# Editing a nanobody against a Nocardioides anti-sigma factor antagonist

An aspartate in a target loop, next to a tyrosine, is the most distinctive residue of this site: all three of the starting nanobody's binding loops (CDR1, CDR2 and CDR3) come near it. The target is an anti-sigma factor antagonist from Nocardioides, possibly a single domain of it. Every structure and every verdict on binding here is computed, not measured.

Target sequence: MSIDMNGLTADVSTHGTQTVVALAGEIDLSNHVALRTALNDLIVGGSVDLVLDLTDVTFMDSTGLGAMIGTRRRVHAFQGSLAIVLTNDAILRVFEVTGLDKVFDLYDSRAAALRKPDTNLSQA

Starting nanobody: QVQLVESGGGLVQTGDSLRLSCAASGRSIIDYTMGWFRQAPGKERELVAAISSSGRRTYYADFAKGRFTISRDNAKNMLYLRMSSLKPEDTAVYYCAADLRISTDFTAEDYSYWGQGTQVTVSS

Modelled complex:
Amino acid sequence: MSIDMNGLTADVSTHGTQTVVALAGEIDLSNHVALRTALNDLIVGGSVDLVLDLTDVTFMDSTGLGAMIGTRRRVHAFQGSLAIVLTNDAILRVFEVTGLDKVFDLYDSRAAALRKPDTNLSQA
Amino acid sequence: QVQLVESGGGLVQTGDSLRLSCAASGRSIIDYTMGWFRQAPGKERELVAAISSSGRRTYYADFAKGRFTISRDNAKNMLYLRMSSLKPEDTAVYYCAADLRISTDFTAEDYSYWGQGTQVTVSS
Repeated sequence: MSIDMNGLTADVSTHGTQTVVALAGEIDLSNHVALRTALNDLIVGGSVDLVLDLTDVTFMDSTGLGAMIGTRRRVHAFQGSLAIVLTNDAILRVFEVTGLDKVFDLYDSRAAALRKPDTNLSQA
Repeated sequence: QVQLVESGGGLVQTGDSLRLSCAASGRSIIDYTMGWFRQAPGKERELVAAISSSGRRTYYADFAKGRFTISRDNAKNMLYLRMSSLKPEDTAVYYCAADLRISTDFTAEDYSYWGQGTQVTVSS
């Protein structure tokens, strides 16, 4: 499922009990309300374990962080979870300068964020 | 989940080179951010070098810059630390560490999985 939000697109898919939201483009004042609404609609609909994949996000400002803070609060209210995937140093810097890198669970890859429940390499 | 076993430590002389290896099992390291830490007697465990899951980002403590190289071989499930121009102050137990989450300040608390350590002793 794909959603277009004025310079930002969201591709929503499921993986087990987790919902992956792959974002592409820029997150800023022009689309942060639409982004928050789309994420809230997923949570209200029962998708309370979210993975926000920011790999293709090229820019994010404080309004994007605000959307993510609100999403984190809401998934936690439903006893769910929020994981964030990012590989872009500029986007990581946005989290670092605000101290929010210590608040959110950040991952280098989607696979790390999904934390496969039964590893096929070996069983300990 | 992931299990880590270091090897390659030993007694060497000032100016020598040494390569430490960390063999991982239980899971592929491709999803893990990894690092080498060291601990001398009476001191806190400190970062030596860290590497992102993709290998695109590497970080070195000031004492390691120009002398040590972290690398990973995801196909062999191995992490390496090549140490050159060794000094008596490099004497320590060296630990391999891994986590699924990104670390931005590279403290030991950010890493969930640890090896047993390998002793490096550098004589004058």

Numbering runs sequentially along each chain and follows no antibody scheme. Edits are always in the binder, and each step is made on and compared with the reference, the best design so far.

## Step 1: p.Gly26Gln, p.Asp31Asn, p.Ser52Pro

The binder bearing p.Gly26Gln, p.Asp31Asn and p.Ser52Pro is predicted to perform like the reference, which stays in place. In CDR1, position 26 remains off the interface, and Asn31 rests on the target's helical Ala111 and Ala112 as aspartate does. In CDR2, Pro52 only grazes target Asp108, like serine.

Binder Arg57 loses its salt bridges to target Asp89 and Asp108, but binder Arg56 picks up Asp89, and binder Arg101 pairs with target Asp105. These exchanges may roughly cancel.

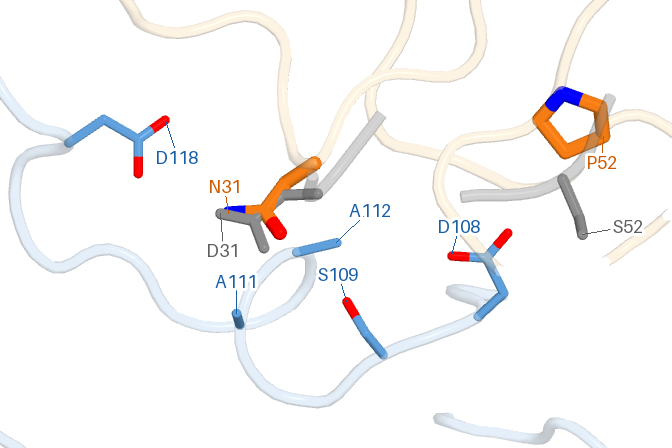
Edits p.Asp31Asn and p.Ser52Pro near target Asp108, Ala111 and Ala112, with old side chains gray, new ones orange and target residues blue. Only one of the repeated predictions is pictured each time, with dashes for its possible hydrogen bonds; the text counts only contacts that most of the models share.

## Step 2: p.Ser52Gly, p.Leu100Thr, p.Asp110Gln

With p.Ser52Gly, p.Leu100Thr and p.Asp110Gln, binding is expected to decrease relative to the reference. Binder Leu100, in CDR3, lies against target Tyr107, Ala112 and Arg115; the shorter, more polar threonine keeps only Tyr107. Binder Asp31 also leaves the two target alanines.

Position 52 still brushes target Asp108, and binder position 110 gives up a marginal contact with target Lys102. Poorer coverage of the tyrosine and alanine patch is the likeliest cost, though no edit is isolated.

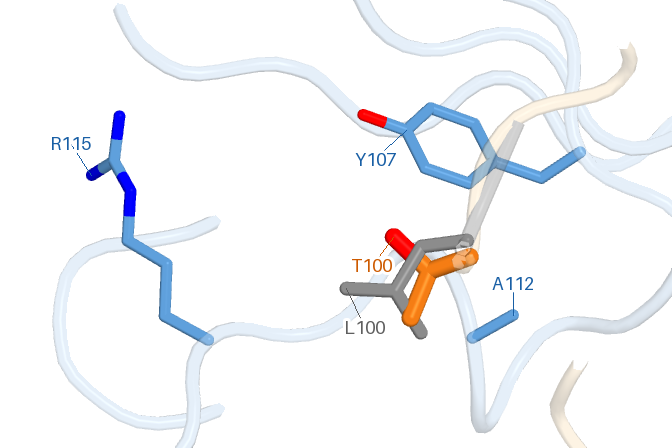
Edit p.Leu100Thr beside target Tyr107, Ala112 and Arg115.

## Step 3: p.Arg57Leu, p.Leu100Pro

The computed call for p.Arg57Leu with p.Leu100Pro is a large loss. The variant has no reliable bound structure, so only the old contacts can guide an explanation. Leucine cannot reproduce binder Arg57's salt bridges to target Asp89 and Asp108, while proline at 100 shortens the side chain and constrains the CDR3 backbone. Either could be responsible.

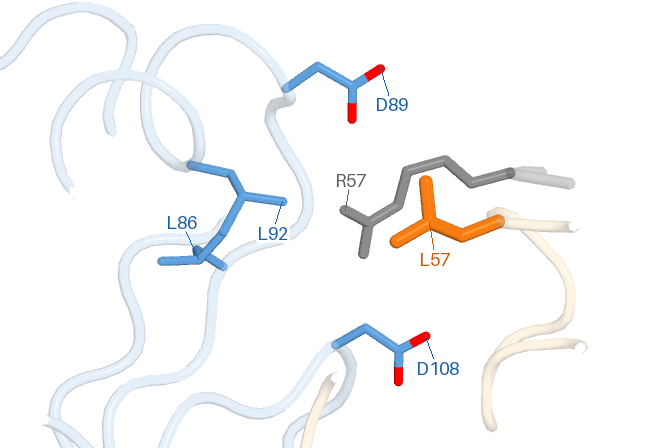
Edit p.Arg57Leu with target Asp89, Leu92 and Asp108.

## Step 4: p.Ser53Tyr, p.Leu100Lys

In the model, the variant with p.Ser53Tyr and p.Leu100Lys may well bind far less tightly than the reference. It cannot be placed on the target with confidence. Binder Ser53, in CDR2, hydrogen-bonds to target Asp108 through both backbone and side chain, a close fit that a tyrosine ring probably crowds. Lysine at 100 brings a positive charge to a largely nonpolar patch bordered by target Arg115.

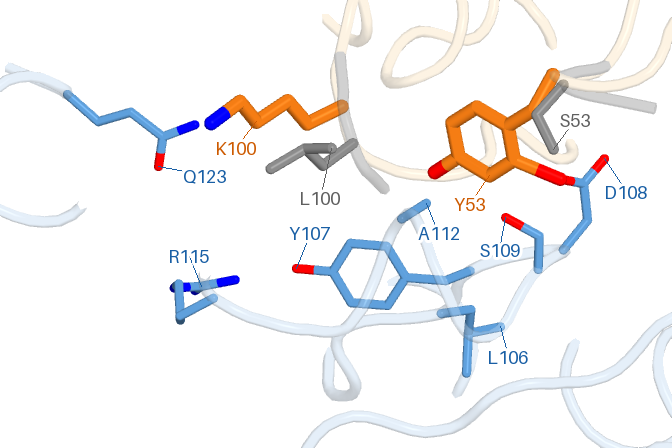
Edits p.Leu100Lys and p.Ser53Tyr around target Tyr107, Asp108, Ala112 and Arg115.

## Step 5: p.Gly26Asp, p.Ser53Lys, p.Leu100Ile

Modelling p.Gly26Asp, p.Ser53Lys and p.Leu100Ile suggests much poorer binding, again without a dependable pose. Lysine might seem a natural partner for target Asp108, but its amine sits much farther from the backbone than serine's hydroxyl. Isoleucine keeps position 100 hydrophobic while moving the branch closer to the backbone. Binder Gly26 has no steady contact to lose, and the three effects cannot be separated.

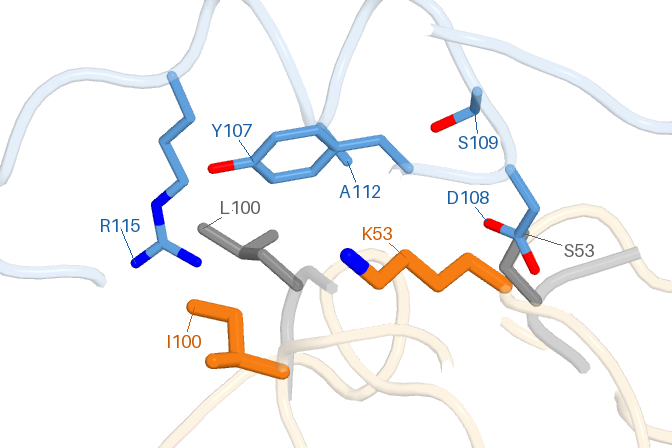
Edits p.Leu100Ile and p.Ser53Lys near target Tyr107, Asp108 and Ala112.

## Step 6: p.Ser52Ile, p.Ser53Arg, p.Arg57Phe

On this prediction, p.Ser52Ile, p.Ser53Arg and p.Arg57Phe would make binding much weaker. No trustworthy complex emerges. Both small CDR2 serines beside target Asp108 become bulky, and phenylalanine removes the charge facing target Asp89. An arginine at 53 does not appear to make up for the one lost at 57.

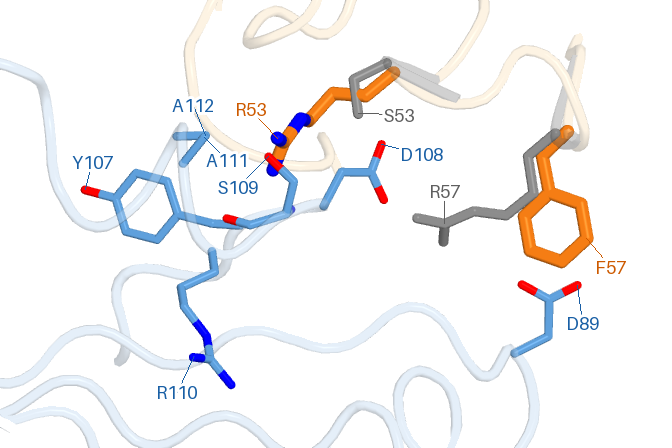
Edits p.Arg57Phe and p.Ser53Arg laid onto the reference pose, near target Asp89, Tyr107 and Asp108.

## Step 7: p.Arg57Asn, p.Asp105Thr

The binder bearing p.Arg57Asn and p.Asp105Thr is predicted to fall far short of the reference. Its position on the target is uncertain. The edits remove charges at two separate places: binder Arg57 pairs with the target's aspartates, and binder Asp105, in CDR3, with target Lys102. Short neutral side chains can hydrogen-bond but cannot replace those salt bridges.

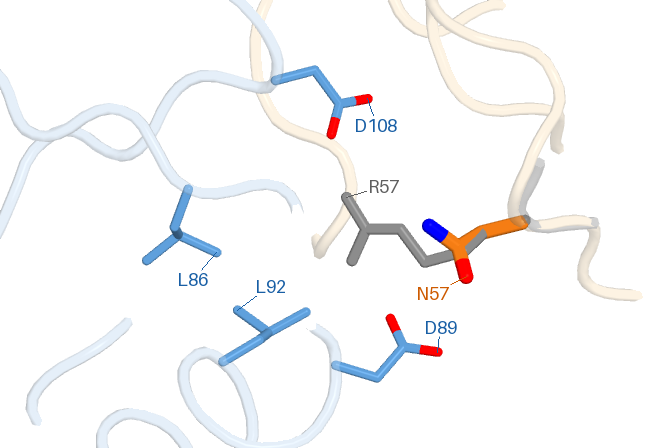
Edit p.Arg57Asn laid onto the reference pose, beside target Asp89, Leu92 and Asp108.

## Step 8: p.Ser52Thr, p.Ser54Gln, p.Arg57Gln

Once p.Ser52Thr, p.Ser54Gln and p.Arg57Gln are introduced, binding is expected to drop below that of the reference. Binder Gln57 only skims target Asp89, and both of the arginine's salt bridges are gone. Binder Thr52 keeps a faint contact with target Asp108, Gln54 loses its own, and Ser53 no longer packs there. The missing positive charge is a plausible main cause.

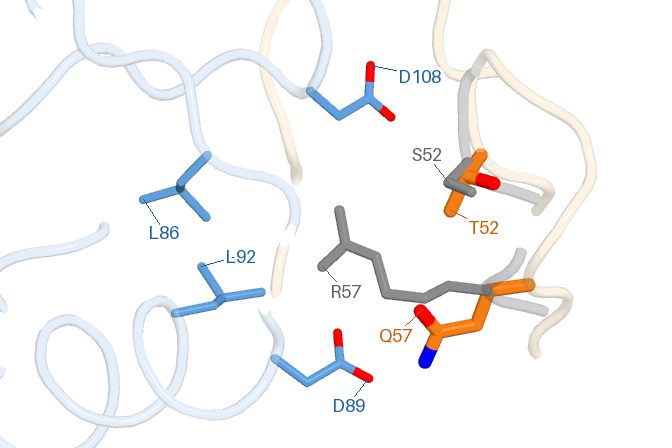
Edits p.Arg57Gln and p.Ser52Thr with target Asp89, Leu92 and Asp108.

## Step 9: p.Ser28Thr, p.Arg57Asn, p.Asp105Thr

The predicted verdict on p.Ser28Thr, p.Arg57Asn and p.Asp105Thr is a large loss. This repeats step 7 with an added CDR1 edit at a position that has no steady target contact. The pose is again unresolved, so Thr28 shows no sign of offsetting the removed charges.

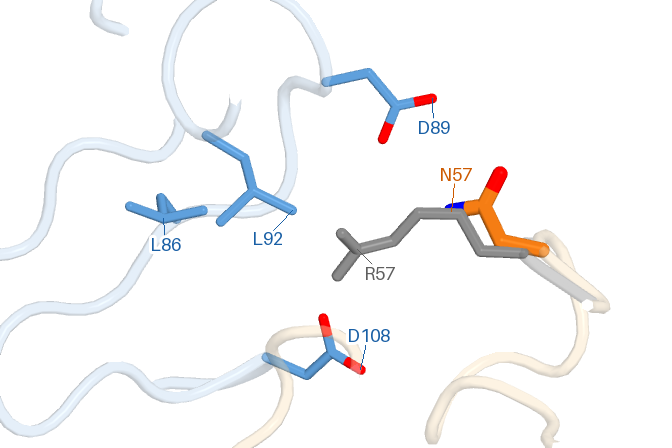
Edit p.Arg57Asn laid onto the reference pose, with target Leu86, Asp89 and Asp108.

## Step 10: p.Thr33Ser, p.Ser103Pro

As computed, the variant with p.Thr33Ser and p.Ser103Pro may well bind more tightly, and it becomes the reference. Position 33, in CDR1, just reaches target Asp108 before and after, while position 103, in CDR3, makes no steady contact.

Binder Thr104 gains packing on target Lys102 but loses target Glu96 and its hydrogen bond to target Asp101. Binder Ser53 keeps its hydrogen bonds to Asp108 with less packing. These contacts do not explain the gain. Proline may stiffen CDR3 in a useful shape, but that is conjecture.

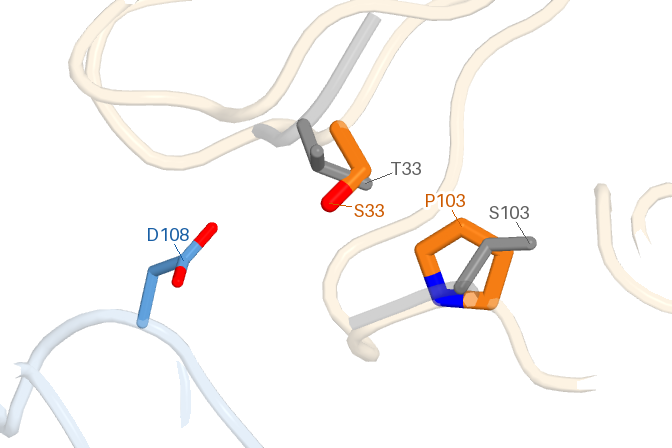
Edits p.Thr33Ser and p.Ser103Pro, shown with target Asp108.

## Step 11: p.Arg56Leu, p.Leu100His, p.Thr104Ile

Calculations on p.Arg56Leu, p.Leu100His and p.Thr104Ile suggest far poorer binding. Position 56 loses its light contacts with target Thr87 and Asp89. Binder His100 keeps target Tyr107 but not Ala112, and Ile104 keeps target Lys102 but not Asp101.

Binder Asp31 also loses target Ser109 and Ala112, and binder Asp105 loses its salt bridge to Lys102. A new hydrogen bond from binder Ser52 to target Asp108 seems too little to compensate. As in step 2, replacing Leu100 coincides with both positions 100 and 31 leaving Ala112.

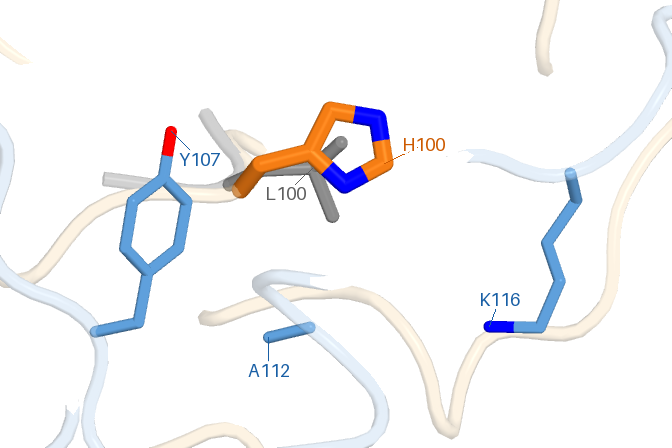
Edit p.Leu100His beside target Tyr107, Ala112 and Lys116.

## Step 12: p.Ser52Asn, p.Ser53Arg

By this prediction, p.Ser52Asn and p.Ser53Arg would weaken binding greatly. No credible pose is found, even with binder Arg57 and Leu100 intact. This points to the serine pair itself, most plausibly Ser53, since Ser52 has only a glancing contact and accepts proline in step 1. Opposite charge seems insufficient to replace a short hydrogen-bonding fit at target Asp108.

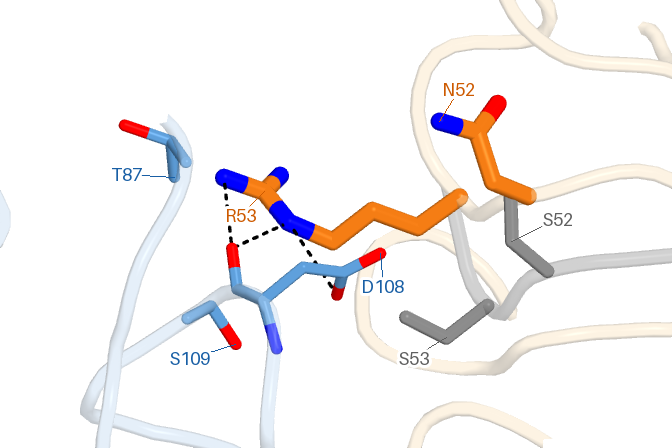
Edits p.Ser53Arg and p.Ser52Asn near target Thr87, Asp108 and Ser109.

## Step 13: p.Ser53Asp, p.Arg101Tyr

The binder bearing p.Ser53Asp and p.Arg101Tyr is predicted to underperform the reference by a wide margin. Its bound arrangement is undetermined. Aspartate at 53 is fairly small, but would face the like charge of target Asp108. Binder Arg101, in CDR3, lies against target Asp105 and Tyr107, and tyrosine removes a positive charge beside that aspartate. Both edits probably suit this acidic loop poorly.

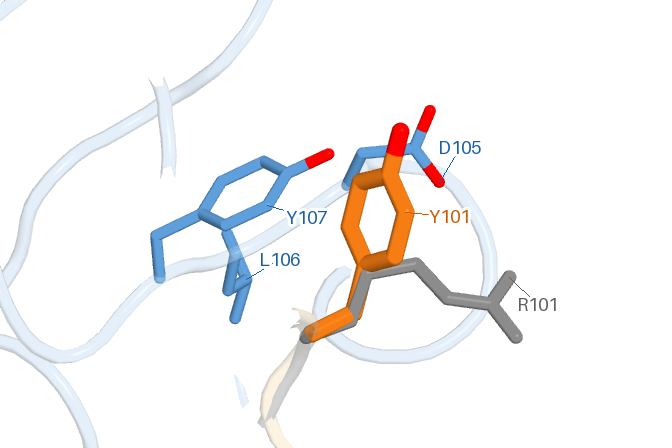
Edit p.Arg101Tyr laid onto the reference pose, with target Asp105, Leu106 and Tyr107.

## Step 14: p.Ile30Val, p.Asp31Ile

With p.Ile30Val and p.Asp31Ile, binding is expected to increase, and both edits join the reference. Position 30 makes no steady contact in either form. Binder Asp31 has a hydrogen bond to target Ser109 and a salt bridge to target Lys116; isoleucine gives up both and keeps the packing on Ala111 and Ala112.

A hydrophobic side chain may cover those methyl groups better than a carboxylate, which is costly to strip of water. The level result with polar Asn31 in step 1 fits this reading, though Val30 may contribute.

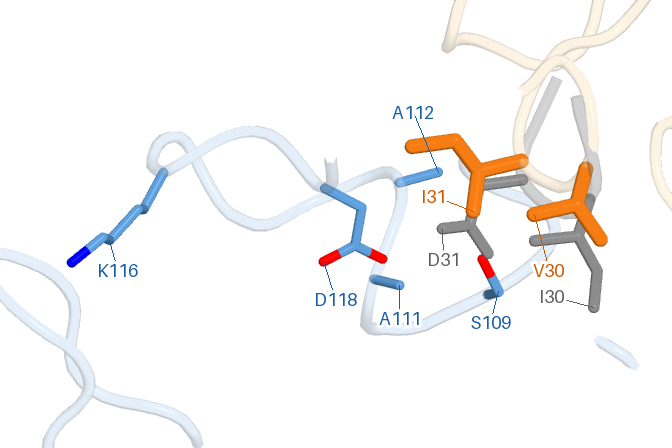
Edits p.Asp31Ile and p.Ile30Val near target Ser109, Ala111, Ala112 and Lys116.

## Step 15: p.Thr104Tyr, p.Phe106Tyr, p.Asp110Glu

The computed call for p.Thr104Tyr, p.Phe106Tyr and p.Asp110Glu is a gain, and all three are carried forward. Binder Tyr104 lies against target Asp101 and Lys102, the same partners as threonine. Its ring could cover more of the lysine's hydrocarbon chain while keeping a hydroxyl, which the isoleucine of step 11 lacks. Binder positions 106 and 110 have no steady contact before or after, although indirect effects remain possible.

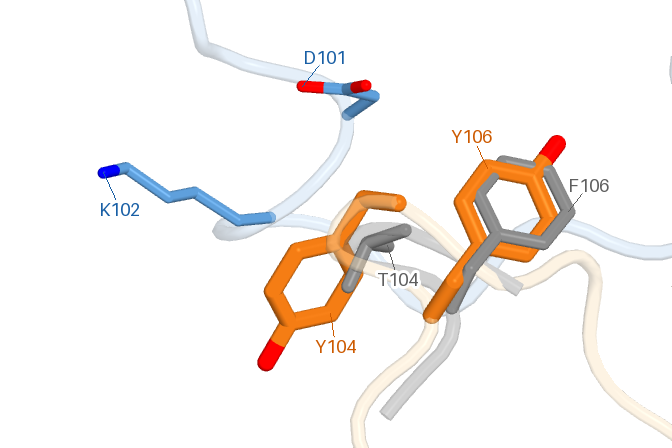
Edits p.Thr104Tyr and p.Phe106Tyr, shown with target Asp101 and Lys102.

## The resulting design

The best design overall carries p.Ile30Val, p.Asp31Ile, p.Thr33Ser, p.Thr104Tyr, p.Ser103Pro, p.Phe106Tyr and p.Asp110Glu. It is predicted to bind far better than the start, with a confidently modelled interface.

Final nanobody: QVQLVESGGGLVQTGDSLRLSCAASGRSIVIYSMGWFRQAPGKERELVAAISSSGRRTYYADFAKGRFTISRDNAKNMLYLRMSSLKPEDTAVYYCAADLRIPYDYTAEEYSYWGQGTQVTVSS

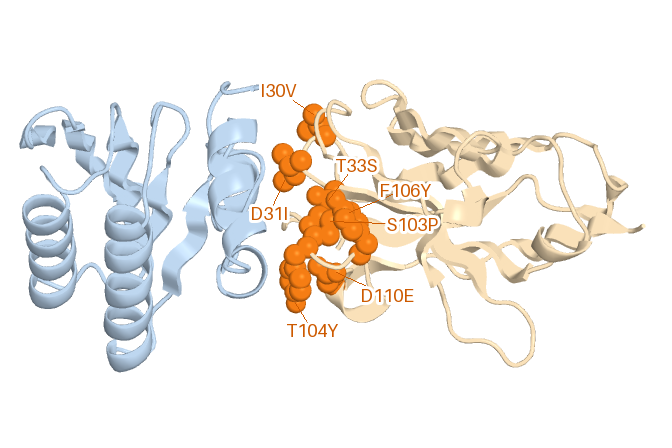
The whole final complex, with the target pale blue, the binder pale orange and side chains that differ from the start as orange spheres.

## What this target wants from a binder

The predictions favor a small, neutral hydrogen-bond donor at binder position 53, where serine holds target Asp108. They favor positive charge near the target's other aspartates: binder Arg56 and Arg57 both pair with Asp89 in the final model, Arg57 also touches target Leu92, and Arg101 lies against target Asp105 and Tyr107.

Hydrophobic side chains are favored over the target's Tyr107, Ala111 and Ala112, with leucine at binder position 100 and isoleucine at 31. Tyrosine at 104 appears to suit target Asp101 and Lys102. Binder Ile102, never edited, makes a backbone-to-backbone hydrogen bond with target Leu106 and packs along residues 106 to 108, so it is prudent to keep.

The predictions argue against bulky or charged residues at 53, neutral replacements for Arg57, and the substitutions tried at Leu100. Every step combines edits, so these preferences are inferred from patterns across variants, and none rests on a single edit tested alone.